Client: The target is a DUF1737 domain-containing protein from an unclassified Microcoleus: MNFDADRHIEGVPAGIEDVMSCVESILGDTWQKTGFGCLEIESERVKNGKIRVVVKGSTYYRYVITDAEVKKWLSGK

The starting nanobody, numbered sequentially, is: QVQLQESGGGLVQAGGSLRLSCAASGTLFLILVMGWYRQAPGKERELVAGIRLSGRANYADSVKGRFTISRDNAKNTVYLQMNSLKPEDTAVYYCAVVQPSPVNPDEYEEYWGQGTQVTVSS

The two are predicted to dock like this:
Amino acid sequence: MNFDADRHIEGVPAGIEDVMSCVESILGDTWQKTGFGCLEIESERVKNGKIRVVVKGSTYYRYVITDAEVKKWLSGK
Amino acid sequence: QVQLQESGGGLVQAGGSLRLSCAASGTLFLILVMGWYRQAPGKERELVAGIRLSGRANYADSVKGRFTISRDNAKNTVYLQMNSLKPEDTAVYYCAVVQPSPVNPDEYEEYWGQGTQVTVSS
């Protein structure tokens, strides 16, 4: 129930790109401010070719990525 | 707990430009999506543009090529550059952001500005 929940802001689901931007933002902030921190990332394969990803920082950031995105991301390096 | 401060609205002639700004403050986590909606009298509120933390942006078809959304992640501020304005763009423009809920960590919350009037005269 966010403003993009029932609408396609860009018609693109949150993907690996968004996961990586989240990680980079958390780490960058930690490095810049204190240089000390811990970040935990969990993932779980679910049915229908999808992977749930949780980025655990000061709060949890949740994503769903697809097998197709993973394959494409790995081939593009 | 989150406050959105909008600015930049006003009256402009058709063909003109305006730049809207919206700064988020308060109890902030990473803001996953920032964006703008608009509502003209007698119409439903519609998405104008949104931008994700990654910088990926999406636009309503009616504004593509004329409006540009951007964000400054260090300032938690979103901008909407509106060029080639038409009378049809006249509306109240609302800033909106999405971040994790501080109360229910399994949920995201939407926060909305109070709106800024944009009026395009012909």
């Amino acid at each position: 129930m966010n403003f993009d929940a029932d609408r396609h802001i860009e018609g693109v689901p949150a993907g690996i790109e968004d996961v990586m931007s989240c990680v980079e933002s958390i780490l960058g902030d930690t490095w810049q401010k204190t240089g000390f921190g811990c970040l935990e990332i969990e993932s779980e394969r679910v049915k229908n070719g999808k992977i749930r990803v949780v980025v655990k920082g000061s709060t949890y950031y949740r994503y769903v990525i697809t097998d197709a995105e993973v394959k494409k991301w790995l081939s593009g390096k | 707990q989150v406050q959105l401060q909008e600015s930049g609205g006003g009256l402009v002639q058709a063909g003109g430009s305006l730049r809207l700004s919206c700064a988020a403050s308060g109890t902030l986590f990473l803001i996953l999506v920032m964006g703008w909606y608009r509502q003209a009298p007698g119409k439903e509120r519609e998405l104008v543009a949104g931008i994700r933390l990654s910088g990926r942006a999406n636009y309503a078809d009616s504004v593509k090529g004329r409006f540009t959304i951007s964000r400054d992640n260090a300032k938690n501020t979103v901008y909407l550059q509106m060029n080639s304005l038409k009378p049809e763009d006249t509306a109240v423009y609302y800033c909106a952001v999405v971040q994790p809920s501080p109360v229910n960590p399994d949920e995201y919350e939407e926060y909305w500005g109070q709106g800024t009037q944009v009026t395009v005269s012909s």

Consultant: Every structure and binding effect here is computed, not measured.

Client: I only have budget for mutations that improve binding. Do F29L, L53Q and S54K together qualify?

Consultant: They don't; predicted binding falls sharply. Originally, the binder's Phe29 touches target Thr59, Leu53 rests against helical Ser21 and Cys22, and Ser54 hydrogen-bonds to Asp18. The variant has no reliable pose to show what replaces these contacts.

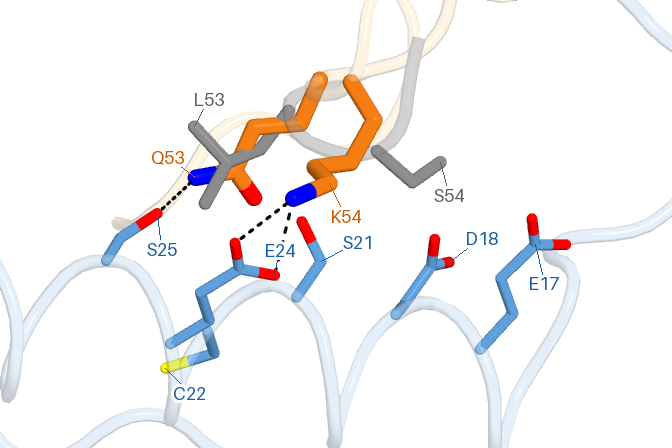
S54K and L53Q near target Asp18, Ser21 and Cys22, with old side chains gray, new ones orange and target residues blue. Each close-up shows one of several predicted models, with close polar atoms joined by dashes; only those that persist from model to model count as bonds in the text.

Client: How does D106Y affect the thermodynamic favourability of binding?

Consultant: It is predicted to stay about level. In CDR3, a salt bridge to target Arg62 gives way to aromatic packing against Tyr60 and Arg62, apparently an even trade. The parent stays.

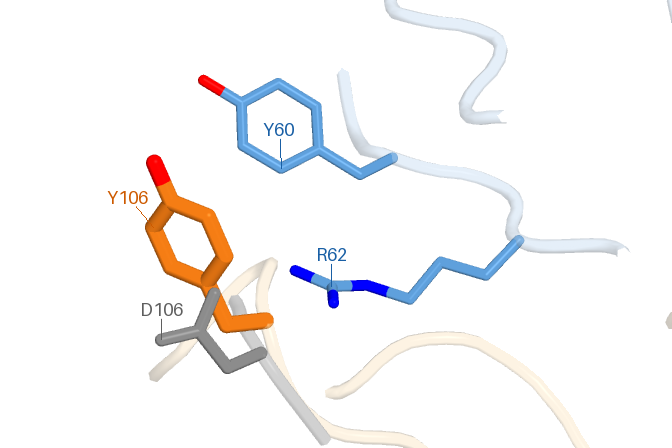
D106Y beside target Tyr60 and Arg62.

Client: Estimate whether S54K alone improves, impairs or maintains binding.

Consultant: It likely impairs it severely, with no dependable pose. Lysine might seem suited to the target's acidic Glu17 and Asp18, but CDR2's small serine probably fits a hydrogen bond that a long side chain cannot. This mutation could account for the first step's loss.

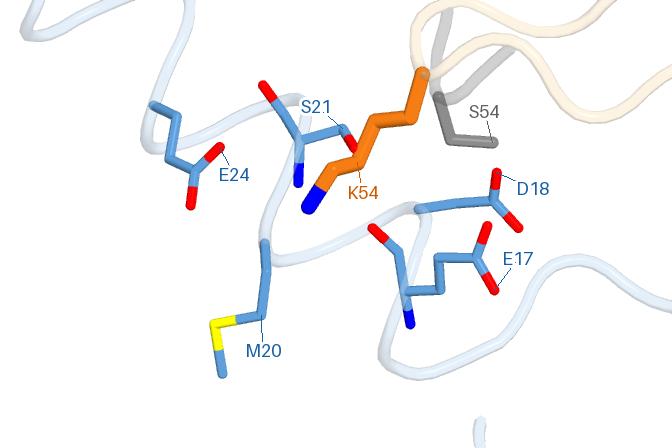
S54K laid onto the parent's pose near target Glu17 and Asp18.

Client: Is G50M with V98Q and P100M an upgrade over the parent?

Consultant: No, it's a large predicted downgrade. The binder's Gly50 has no steady contact, while Val98 meets target Phe3 and Pro100 meets Thr59 and Tyr61. Added bulk, polarity or loop flexibility could each hurt, but the uncertain pose cannot distinguish them.

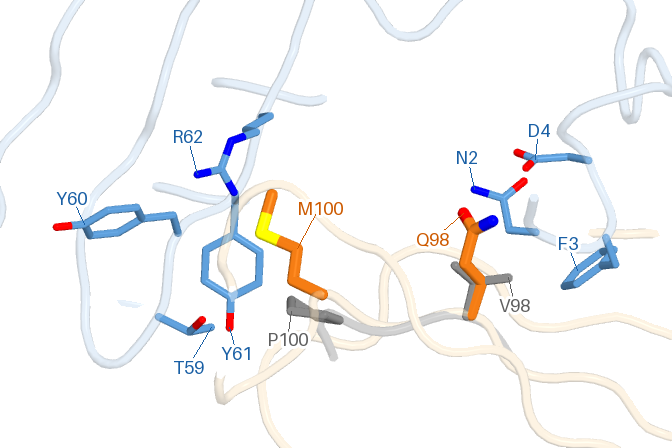
P100M and V98Q laid onto the parent's pose near target Phe3, Thr59 and Tyr61.

Client: Following L53K, V97Y and Y108R, how does the binder compare with the parent?

Consultant: It is expected to bind worse, and its placement is unclear. Charges replace Leu53, which lies against the target's helix, and Tyr108, which hydrogen-bonds to the backbone of target Arg62. Val97 has no regular contact. No single cause stands out.

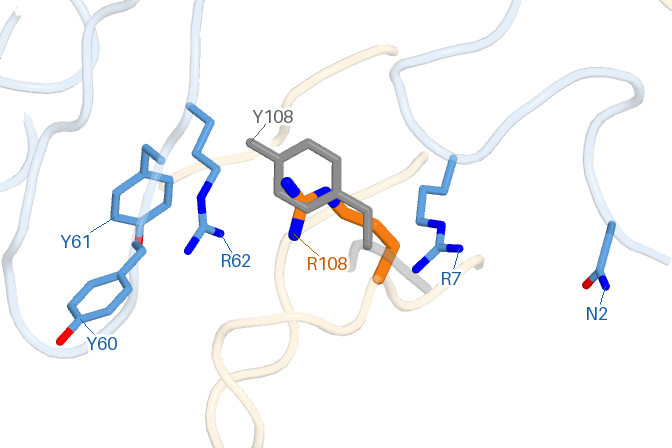
Y108R near target Tyr60, Tyr61 and Arg62.

Client: State how P105S alters the interaction.

Consultant: The modelled interaction is diminished, leaving no trustworthy pose. The binder's Pro105 makes a backbone hydrogen bond to target Arg62. Serine could too, so proline's stiffening of CDR3 may be what matters.

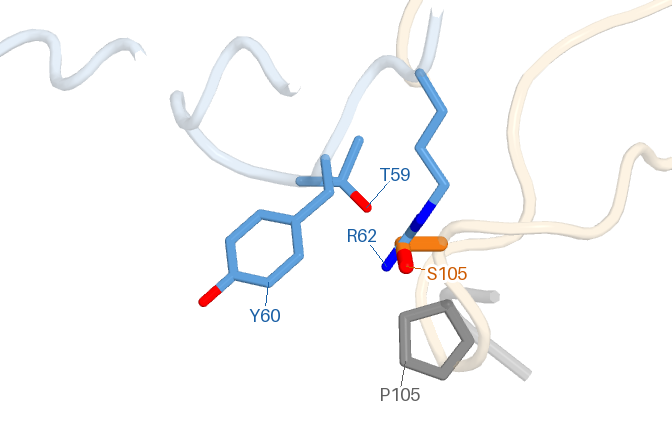
P105S laid onto the parent's pose near target Tyr60 and Arg62.

Client: Do L30I, V98L and D106Y together earn a place in my budget?

Consultant: They do; predicted binding goes up, making this the parent. Ile30 keeps leucine's packing on target Ile26 and Tyr61 and the backbone bond to Tyr61, but loses Cys22 and Ser25. Leu98 leaves Phe3 and grazes His8 and Ile9. Tyr106 swaps the salt bridge for packing on Tyr60 and a backbone bond to Arg62. D106Y alone was neutral, so the gain probably involves the other mutations.

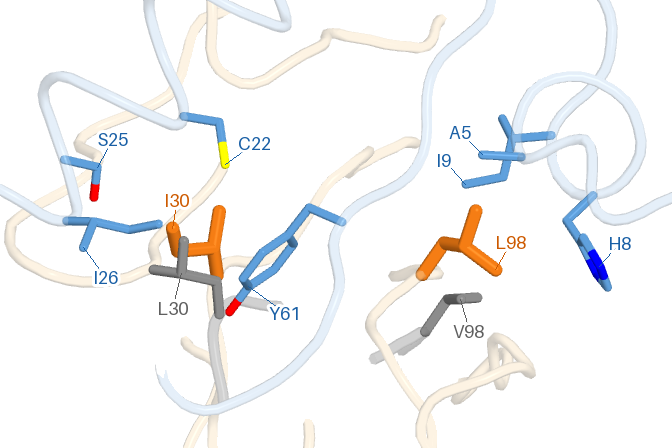
L30I and V98L near target His8, Ile9, Ile26 and Tyr61.

Client: What do L32I and R52T do to the favourability of binding?

Consultant: It goes up in the predictions, and both carry forward. Ile32 meets target Tyr61 as leucine did. Thr52 gives up arginine's contact with Val12, retains Ala14 and Asp18, and adds a hydrogen bond to Asp18.

Elsewhere, the binder's Val33 reaches Val12 and framework Tyr37 engages His8 and Ile9, while Arg56 loses its bond to Pro13. A shorter residue at 52 may allow closer seating, though neither mutation is tested alone.

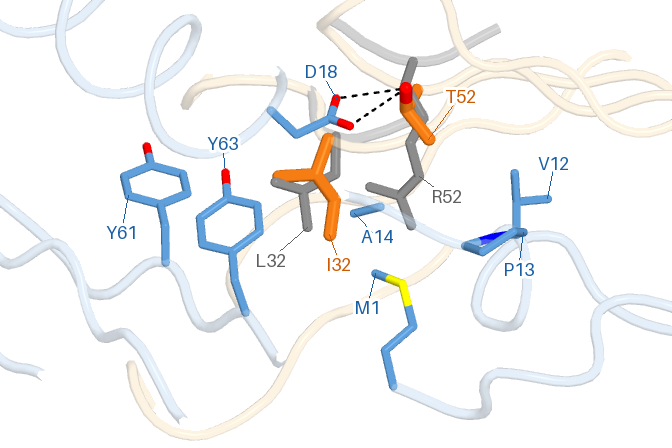
R52T and L32I near target Ala14, Asp18 and Tyr61.

Client: What is your estimate for F29L, I30V and V97E together?

Consultant: They likely impair binding greatly, and no convincing pose emerges. In this parent, Phe29 touches target Thr59, Ile30 spans Cys22, Ser25, Ile26 and Tyr61, and Val97 brushes Ile9. Shrinking two hydrophobic residues and placing a charge near a nonpolar one could all contribute.

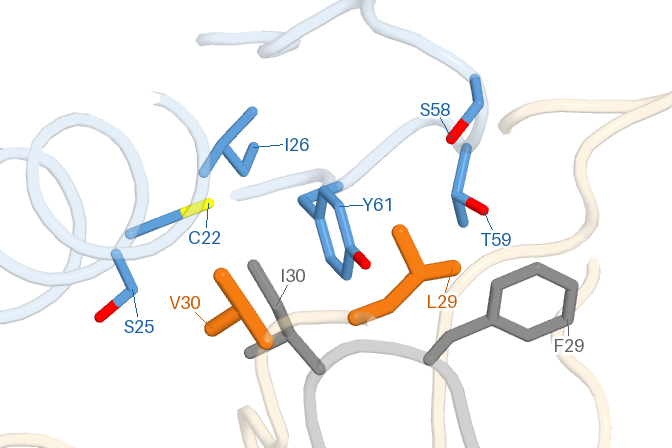
I30V and F29L near target Ile26, Thr59 and Tyr61.

Client: Would R56K, P100V and Y106S upgrade the parent?

Consultant: No, they are a steep predicted downgrade, with an unresolved pose. The binder's Arg56 now bonds to the backbone of target Ala14 and pairs with Glu69; lysine keeps the charge but has fewer hydrogen-bonding options. The rings of Pro100 and Tyr106, which lie against the target's Thr59 to Tyr61, also disappear.

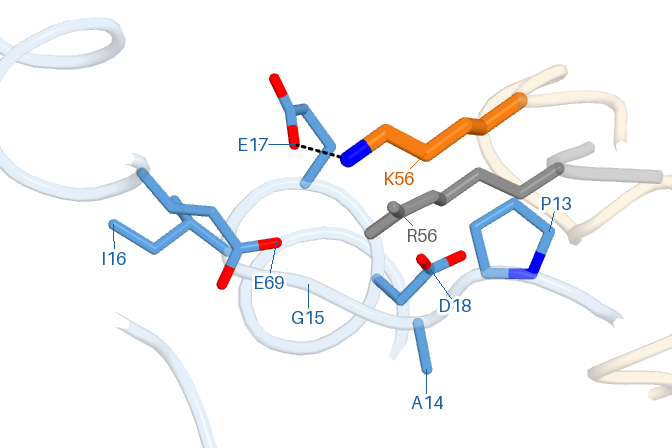
R56K near target Ala14, Gly15 and Glu69.

Client: How does the binder compare after V33I?

Consultant: It is predicted to bind worse. The larger CDR1 residue keeps target Val12 but exchanges Ile9 for Phe3. The binder's Leu47 also loses Arg7 and His8, and Asn58 its bond to Ala5. One extra carbon seems enough to displace the target's N-terminal segment.

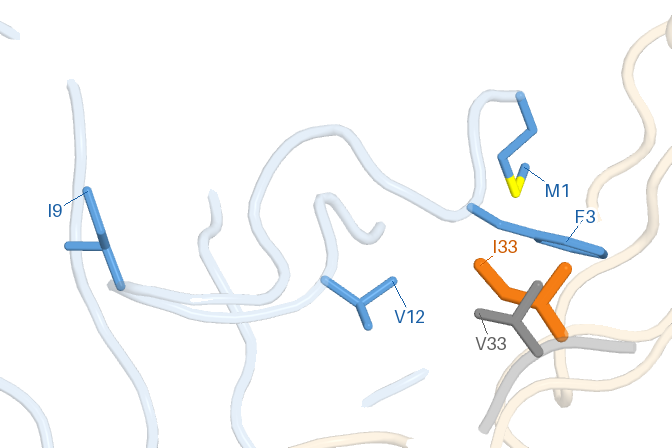
V33I among target Phe3, Ile9 and Val12.

Client: State how I32M, L53Y and Y108L change the interaction.

Consultant: The computed interaction is greatly diminished. Met32 extends from target Tyr61 to Arg62 and Tyr63, and Tyr53 trades Cys22 for a hydrogen bond to Ser25. However, Leu108 loses tyrosine's hold on Arg62, Ile30 leaves Ile26, and Leu47 leaves Arg7 and His8. The new contacts apparently cannot offset these losses.

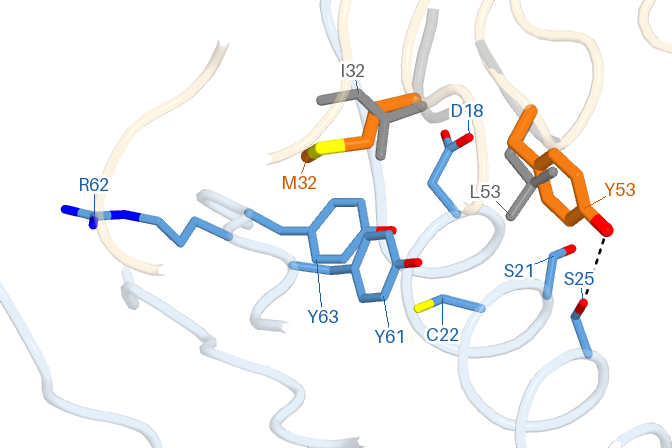
L53Y and I32M near target Ser21, Ser25, Tyr61 and Tyr63.

Client: Do G35Q and E110F qualify for my budget?

Consultant: They don't; predicted binding drops steeply. Both binder positions originally border target Ile9, Gly35 only lightly. Their larger replacements meet Phe3, and the pose shifts. Despite some new contacts, Val33 loses Ile9 and Val12, and Ile30 loses Cys22. Crowding around Ile9 is a plausible cause.

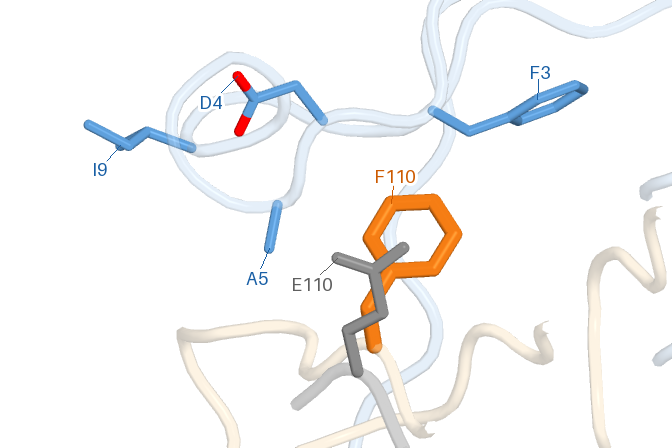
E110F near target Phe3, Asp4 and Ile9.

Client: How do F29T and R56Y affect the favourability of binding?

Consultant: It is predicted to go far down, with no credible pose. Threonine offers target Thr59 less surface than phenylalanine, and tyrosine cannot replace the salt bridge from Arg56 to target Glu69. Either could be responsible.

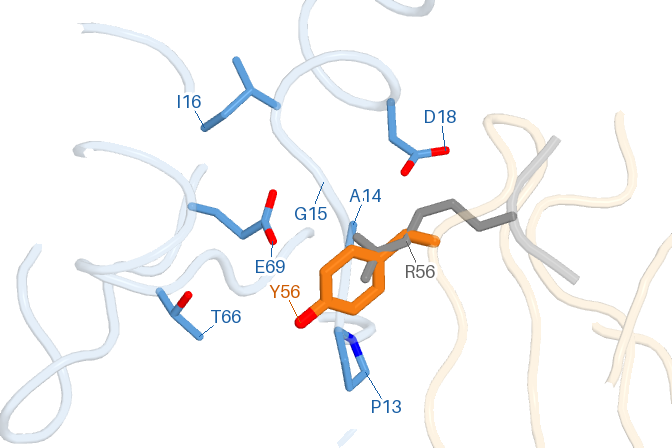
R56Y near target Ala14, Gly15 and Glu69.

Client: Estimate the effect of Y106Q.

Consultant: It likely impairs binding. Glutamine keeps both the contact with target Tyr60 and the backbone bond to Arg62, so local contacts don't explain it. Farther away, the binder's Leu47 loses His8, and Arg56 stops packing against Ala14 and Gly15.

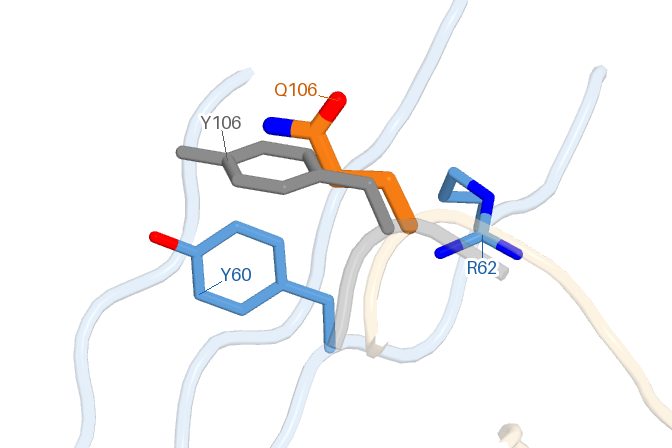
Y106Q beside target Tyr60 and Arg62.

Client: Is N58D an upgrade?

Consultant: Yes, a predicted upgrade, and it becomes the parent. This CDR2 residue exchanges a hydrogen bond to the backbone of target Ala5 for a salt bridge with Arg7, keeps Val12 and adds Pro13. Aspartate probably helps by supplying a complementary charge at nearly the same size.

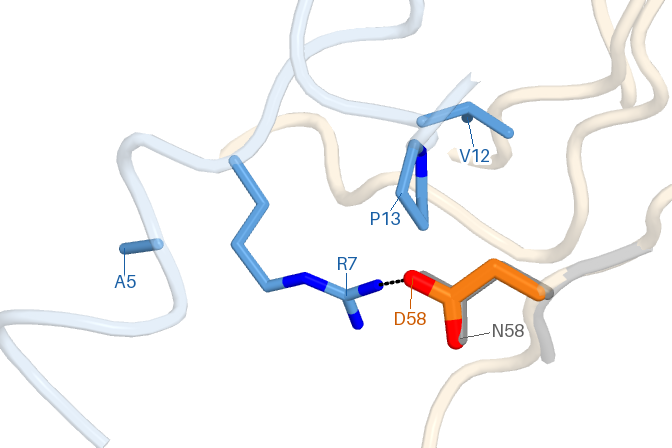
N58D among target Ala5, Arg7, Val12 and Pro13.

Client: Following Y59K, L98F and E107L, how does the binder compare?

Consultant: It is expected to bind far worse, and cannot be placed reliably. The binder's Tyr59 and Glu107 skim target Arg7 and Arg62 respectively, while Leu98 sits against Ile9 and Glu10. Lysine might repel Arg7, phenylalanine might crowd Ile9, and leucine removes a negative charge near Arg62. The parent stays.

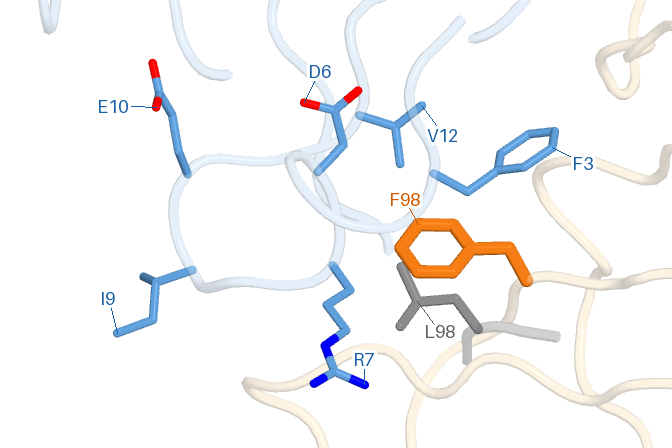
L98F near target Ile9, Glu10 and Val12.

Client: Which design is best overall?

Consultant: The one carrying L30I, L32I, R52T, N58D, V98L and D106Y. Its predicted binding is far better than the start's, with moderate confidence in the interface: QVQLQESGGGLVQAGGSLRLSCAASGTLFIIIVMGWYRQAPGKERELVAGITLSGRADYADSVKGRFTISRDNAKNTVYLQMNSLKPEDTAVYYCAVLQPSPVNPYEYEEYWGQGTQVTVSS

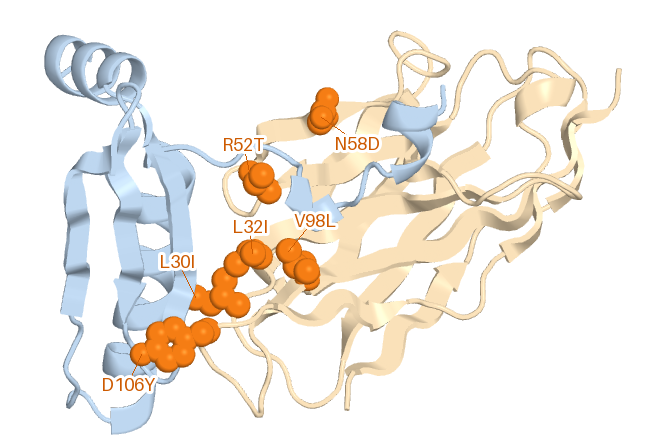
The final complex, with the target pale blue, the binder pale orange and mutated side chains as orange spheres.

Client: What does this target want from a binder?

Consultant: The predictions favor branched hydrophobic residues at binder positions 30 and 32 against target Tyr61, and leucine at 53 against the helix. Small hydroxyl side chains at 52 and 54 suit Asp18, while Arg56 and Asp58 complement target Glu69 and Arg7.

Around target Ile9, they favor close packing from the binder's Val33, Tyr37, Leu47 and Leu98. Along the target's Thr59 to Arg62, they favor keeping the rings of Phe29, Pro100, Pro105, Tyr106 and Tyr108.

The single mutations argue against lysine at 54, isoleucine at 33, serine at 105 and glutamine at 106. Extra bulk near target Ile9 and replacing the binder's Arg56 also look unfavorable, though that evidence comes mostly from combined mutations.